Minibinder edits against GMP reductase

A tyrosine, large and aromatic, sat in a loop of the site on GMP reductase from Enterobacteriaceae, alongside a helix and a short stretch of strand. Every structure and every effect on binding described here came from computation, with no laboratory test behind it.

The target sequence, possibly one domain of the enzyme, was: MPIIAANMDTVGTFSMASALASFDILTAVHKHYSVEEWQAFINNSSADVLKHVMVSTGTSDADFEKTKQILDLNPALNFVCIDVANGYSEHFVQFVAKAREAWPTKTICAGNVVDW

The starting 74-residue minibinder was: MTRDQKVLLAAEKERLEIYKENKEKYGDDYPLSDLGNLAIMFGPDGEVGPDSIRFINSDDEEIKKRILKKIKEL

Backbone model:
Amino acid sequence: MPIIAANMDTVGTFSMASALASFDILTAVHKHYSVEEWQAFINNSSADVLKHVMVSTGTSDADFEKTKQILDLNPALNFVCIDVANGYSEHFVQFVAKAREAWPTKTICAGNVVDW
Amino acid sequence: MTRDQKVLLAAEKERLEIYKENKEKYGDDYPLSDLGNLAIMFGPDGEVGPDSIRFINSDDEEIKKRILKKIKEL
Repeated sequence: MPIIAANMDTVGTFSMASALASFDILTAVHKHYSVEEWQAFINNSSADVLKHVMVSTGTSDADFEKTKQILDLNPALNFVCIDVANGYSEHFVQFVAKAREAWPTKTICAGNVVDW
Repeated sequence: MTRDQKVLLAAEKERLEIYKENKEKYGDDYPLSDLGNLAIMFGPDGEVGPDSIRFINSDDEEIKKRILKKIKEL
């Protein structure tokens, strides 16, 4: 059973991901790191760490494009986390389909992951 | 609809049915937050297993099994 650390600013950090990967714990990294910060993290991380991170996104077009840029940095990034706070809107459900179309081989986590 | 979408909607529908049942049984003291937040992990083929479903704030394996059963009926 995968254990997922929350994607809040104070918990879902690169530092948390690095610390937890050796315990086989996935970390949903919060969505506020820049693409440049992701590149630095990827450059300084083992393949095992990168296999245990999830890239968090909201459902806006800007969120989608940023997530695409991050995932394009390294194919070892296999997890996308689509975070919604309040129930399933039609927009959220449509975004899940857009994400699957864009990333057909990746694992997508959808739901409220902030309050783990 | 895609498989991912069917799974998400079926799971949310069943979660809301459980909430309605519990609210009717226990009254206003049963907030929706006690069902926890639902997150589902979808592999590339849309397969969902027991380890794919997470509830926050709930250890109720019966609720998890019930939702997984509805997903498997798709």

This starting design had no reliable modelled pose on the target. Each candidate was made by editing the current lead and was compared with it.

P44L, in a binder loop, was predicted to render the binder less potent. Neither version docked convincingly, so contacts could not explain the drop.

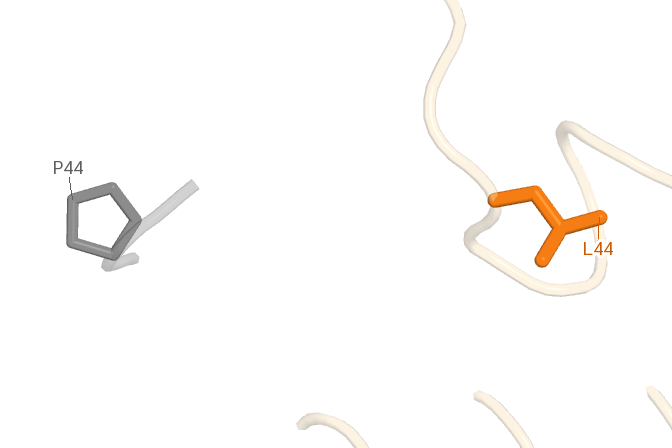
P44L, with the old binder laid onto the new pose and no target residue near enough to draw; close-ups show old side chains gray, new ones orange and target residues blue. These views use one predicted model apiece and draw its polar contacts as dashes; the discussion ignores those that don't recur across predictions.

The L8H candidate, edited in the first helix, was the weaker predicted binder. A polar ring replaced a hydrophobic side chain, but both poses were too uncertain to interpret.

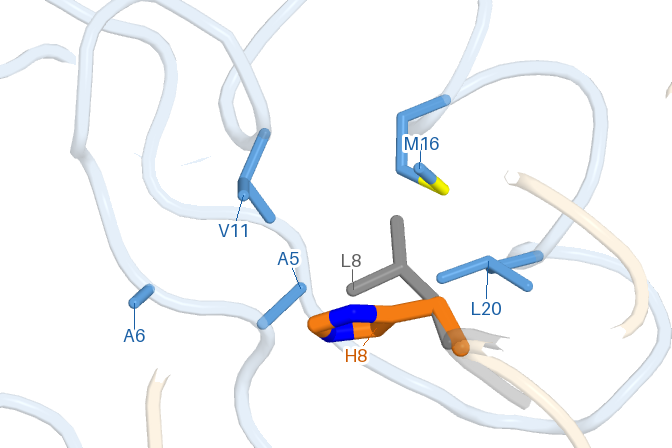
L8H, with the old binder laid onto the new pose, near target A5, A6, V11, M16 and L20.

A39S, in the binder's first strand, left predicted binding about unchanged. The pose remained uncertain with the added hydroxyl, and the starting design stayed the lead.

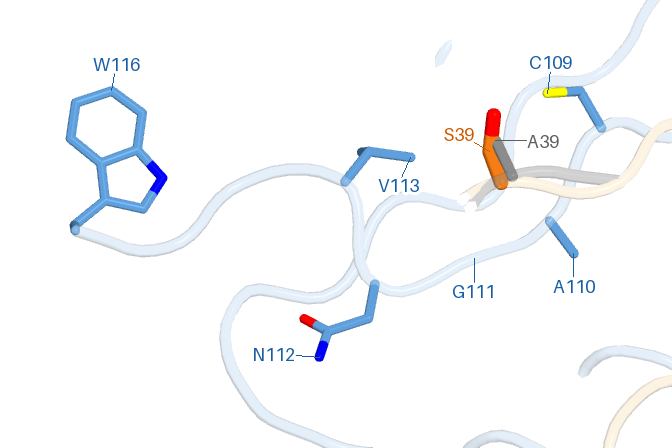
A39S with target C109, A110, G111 and N112.

Modeling suggested that, upon D4E in the first helix, the binder gained a great deal of affinity. A well-defined pose appeared, with E4 lying against target R100 and forming a salt bridge to it. Glutamate has aspartate's charge but one more methylene, so the extra reach probably made the pairing possible. D4E was carried forward.

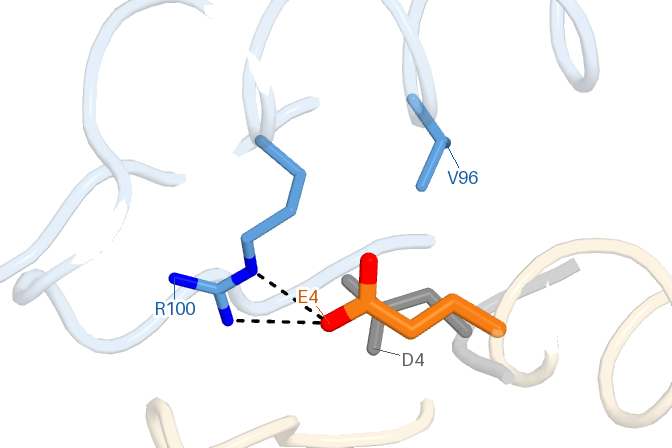
D4E with target V96 and R100.

For L9G/F42Y, the predicted call was much worse, and the pose became unreliable. Binder L9, in the helix, had rested on target V93, while the backbone of strand residue F42 had hydrogen-bonded to target R100 and I108. Glycine removes packing surface and tends to loosen helices, and tyrosine adds a polar hydroxyl. Either could have been responsible.

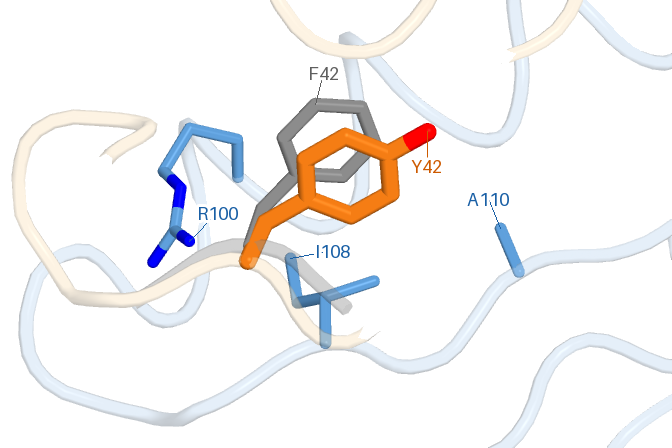
F42Y with target R100, I108 and A110.

With L8M, the binder was predicted to grip the target worse. L8 had touched target Y88, V96 and A110; methionine kept the first two but traded A110 for F92 and V93. Hydrogen bonds from binder Q5 to the target V93 backbone and from the binder L38 backbone to target Y88 disappeared. The longer side chain may have shifted how the binder sat.

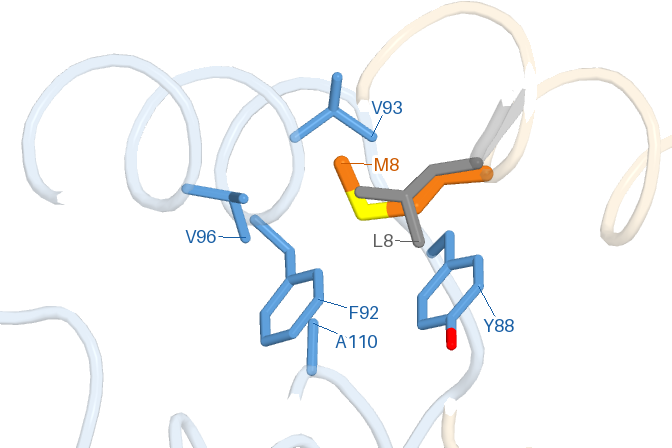
L8M with target Y88, F92, V93, V96 and A110.

E12Y/M41Y rendered the binder far less potent in the prediction, with no dependable pose. Binder E12, in the helix, had lain against target Y88, and M41, in the strand, against target I4, T107 and C109. Rigid rings may not have fitted where flexible chains had, though the two effects could not be separated.

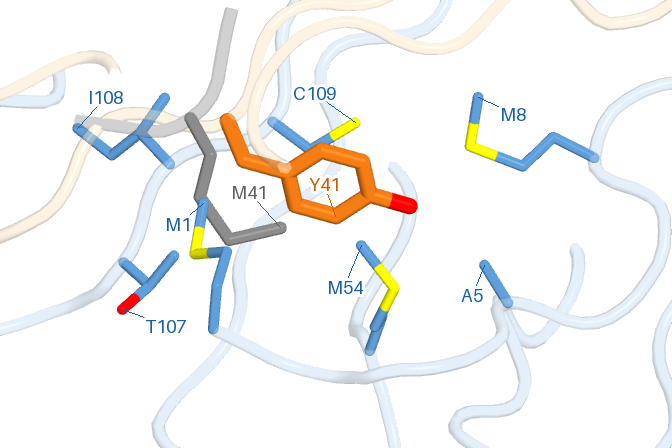
M41Y with target M54, T107, I108 and C109.

The M41I/F42V candidate was by far the weaker predicted binder and no longer docked convincingly. These neighbors had supplied packing on target I4, T107 and C109 and backbone bonds to target R100 and I108. Beta-branched residues generally suit strands, but the shorter side chains may have filled the space poorly.

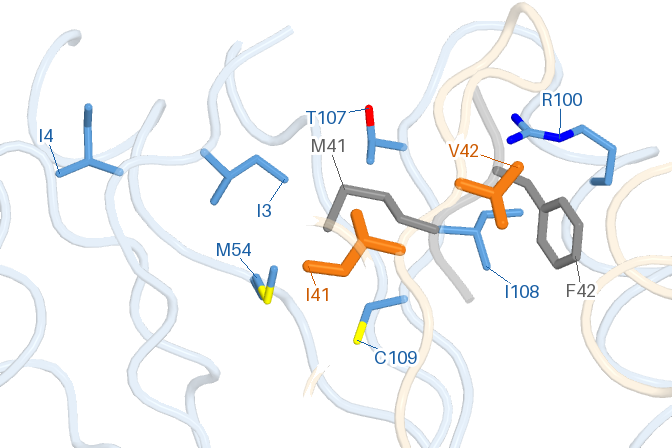
M41I/F42V with target I3, I4, R100, T107, I108 and C109.

E4A/F42E greatly weakened predicted binding and left the pose uncertain. Alanine could not keep the salt bridge to target R100, and a charge replaced the aromatic ring on the strand residue bonded to target I108. Both were plausible causes.

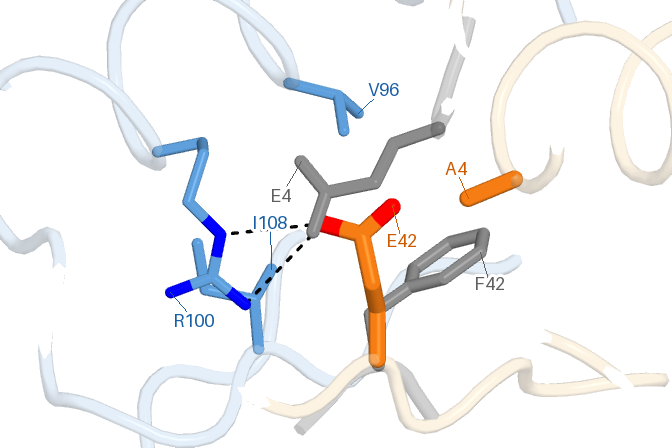
E4A/F42E with target V96, R100 and I108.

Upon P44V, the modelled binder lost much of its affinity, along with its defined pose. The proline had rested on target T105. Since leucine had also fared worse here, the proline ring may have held the loop after the strand in a useful shape.

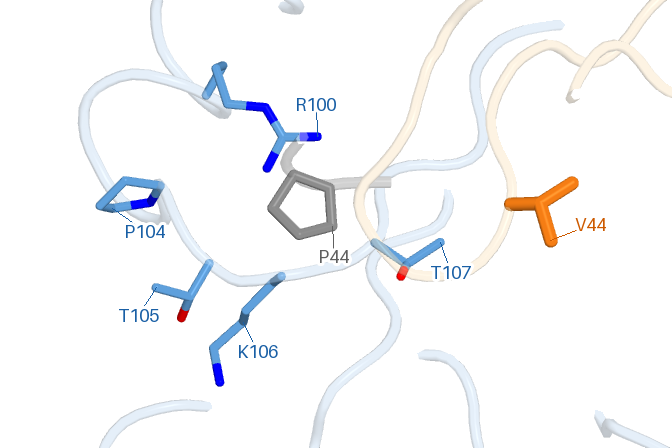
P44V, with the variant laid onto the earlier design's pose, near target P104, T105, K106 and T107.

The predicted call on I40T/P50K was much worse, with no trustworthy pose. Binder I40 had paired backbone to backbone with target A110, while P50, in a loop, had no lasting target contact. Threonine can make the same backbone bond, so the cause may have been lost hydrophobic bulk or an altered loop.

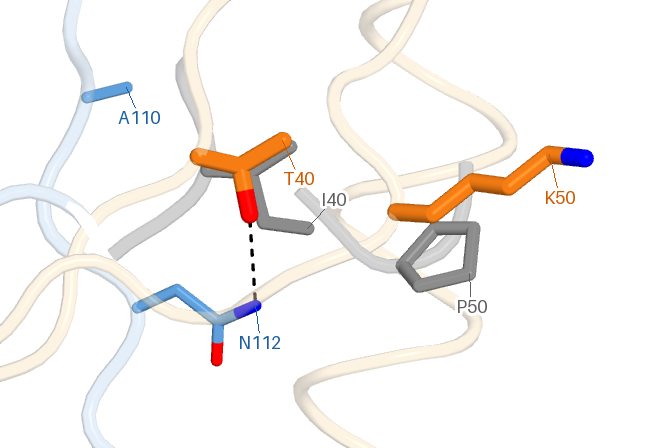
I40T/P50K with target A110 and N112.

With E4F, the binder's predicted grip was far worse and its pose unreliable. Phenylalanine can stack on arginine, but it could not replace the salt bridge to target R100. Together with the aspartate result, this suggested that the position needed both charge and reach.

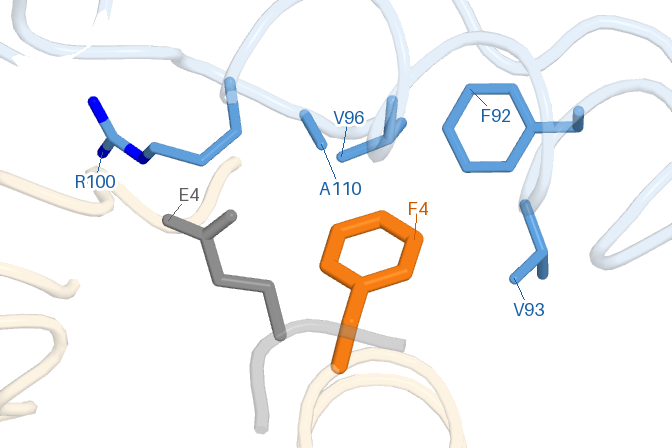
E4F with target V93, V96 and R100.

A10V/A39S was predicted to render the binder more potent, and both edits were carried forward. Position 10, in the helix, had no consistent target contact before or after, and S39 lay against target G111 as alanine had. The contacts thus did not explain the gain. A39S had been tried alone only in a design with an uncertain pose, so neither edit could be credited.

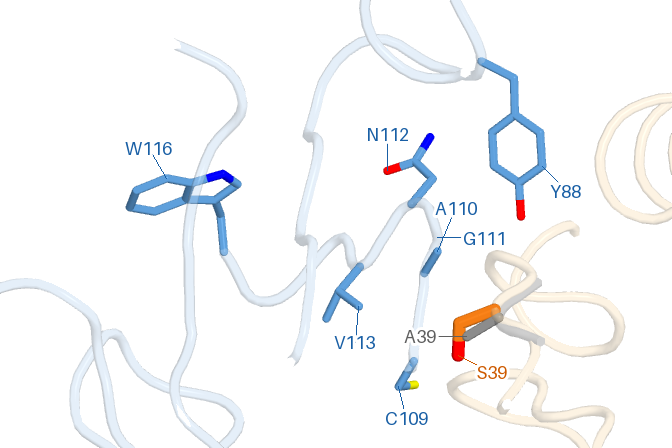
A39S with target C109, A110, G111 and N112.

The I56S candidate was the stronger predicted binder and became the lead. This loop position gave up its packing on target V113, and binder L8 left target A110. New hydrogen bonds joined binder E12 to the target Y88 backbone, and both binder R15 and the binder L38 backbone to target N112. Removing the bulky isoleucine may have let the binder settle closer to those loops.

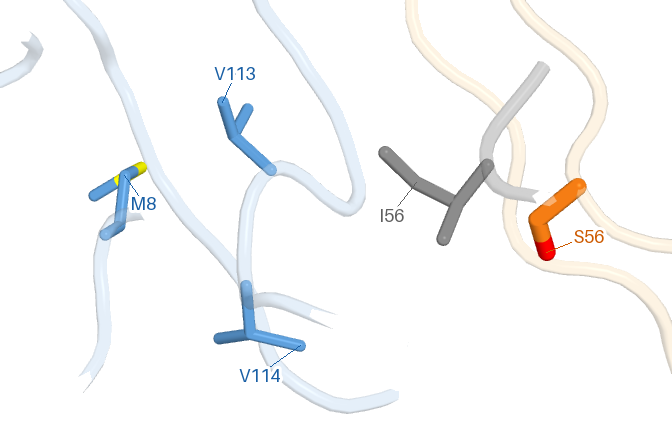
I56S with target M8, V113 and V114.

D51N left predicted binding about the same and was not kept. Neither residue held a contact with the target from this loop, consistent with its charge mattering little.

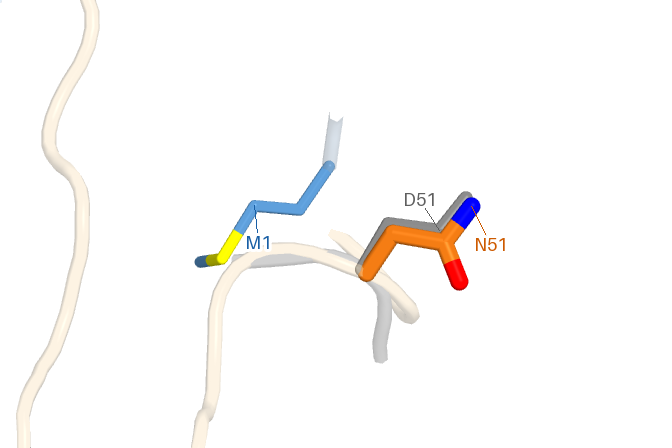
D51N with target M1.

Modeling suggested that N37D, in the loop before the strand, cost the binder affinity. Aspartate kept asparagine's contact with target N112, added V113 and hydrogen-bonded to the V114 backbone, while binder L8 regained target A110. However, binder E12 and R15 lost their hydrogen bonds to target Y88 and N112, and binder L38 stopped packing on Y88. The local gains apparently did not cover those losses.

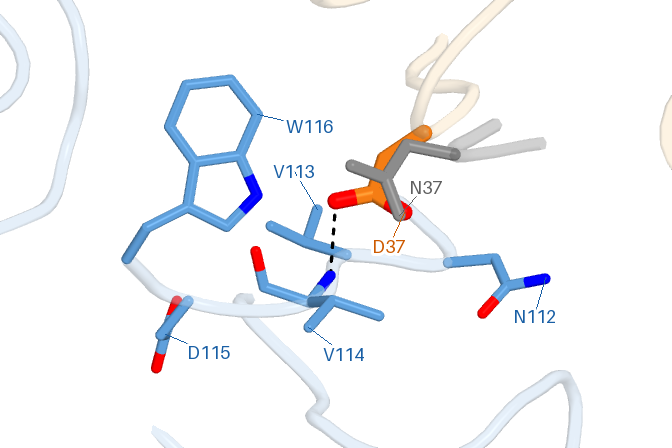
N37D with target N112, V113, V114 and D115.

For S33E, the predicted call was worse. This loop position made no regular target contact in either form, yet the same E12 and R15 bonds and L38 packing vanished. Binder L8 and R54 picked up target A110 and I4, respectively. The effect seemed indirect, perhaps through loop shape or charge.

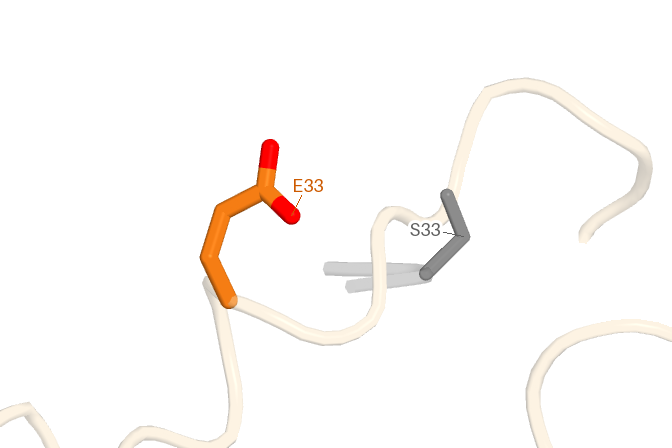
S33E, with the old binder laid onto the new pose and no target residue near enough to draw.

With S39E, the binder was expected to grip the target worse. Serine had sat on target G111, whereas glutamate lay against target C109 and brought its negative charge near target D83. Binder L8, N37 and R54 gained packing, but the E12 and R15 hydrogen bonds were lost, as was the L38 backbone bond to target Y88. Repulsion and extra bulk probably disturbed a spot that had accepted alanine and serine.

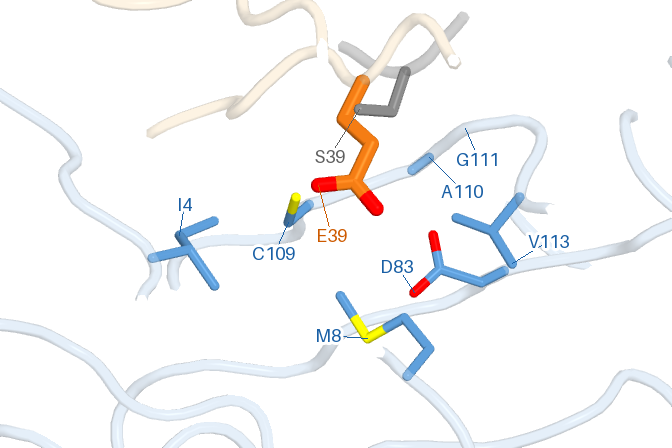
S39E with target D83, C109, A110 and G111.

G46S rendered the binder neither more nor less potent in the prediction, and the lead stood. Glycine had made no stable target contact from this loop, and serine only grazed target R100.

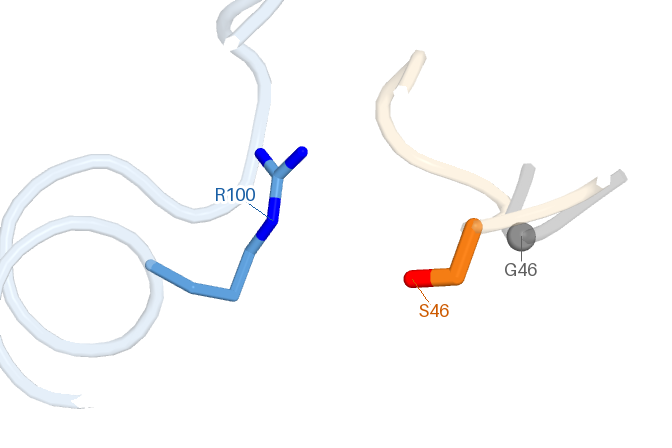
G46S with target R100.

The best design overall carried D4E/A10V/A39S/I56S. It had a confidently modelled interface and was predicted to bind far better than the start.

Its sequence was: MTREQKVLLVAEKERLEIYKENKEKYGDDYPLSDLGNLSIMFGPDGEVGPDSIRFSNSDDEEIKKRILKKIKEL

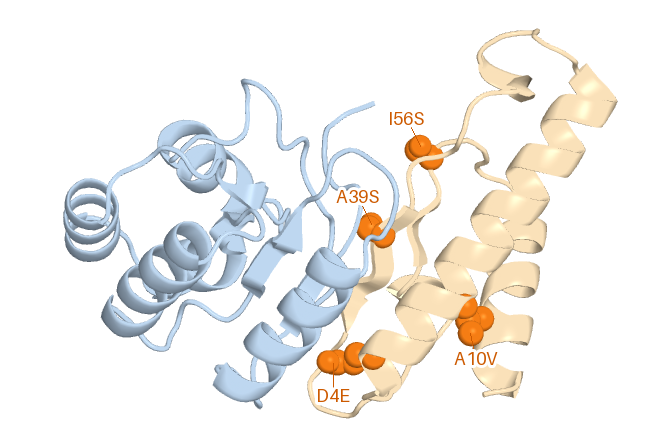
The final complex, with the target pale blue, the binder pale orange and side chains that differ from the start as orange spheres.

The predictions favored a binder that met this target with a helix and a strand. On the helix, they favored glutamate at position 4, long enough to pair with target R100, and leucine at position 8 against target Y88, F92 and V96. Binder Q5 and L9 covered target V93, while E12 and R15 hydrogen-bonded to the target Y88 backbone and N112, respectively.

On the strand, the backbones of binder L38, I40 and F42 paired with target N112, A110 and I108. The favored side chains were a small, uncharged one at position 39 over target G111, proline at 44 against target T105, and serine rather than isoleucine at 56. Binder M41 packed on target T107 and C109, though it, like L9, E12, I40 and F42, was only ever changed alongside another residue.

The predictions argued against shortening or neutralizing binder E4, placing an acid near target D83, and adding acids at binder positions 33 or 37. They also disfavored new contacts that came at the expense of the hydrogen bonds to target Y88 and N112.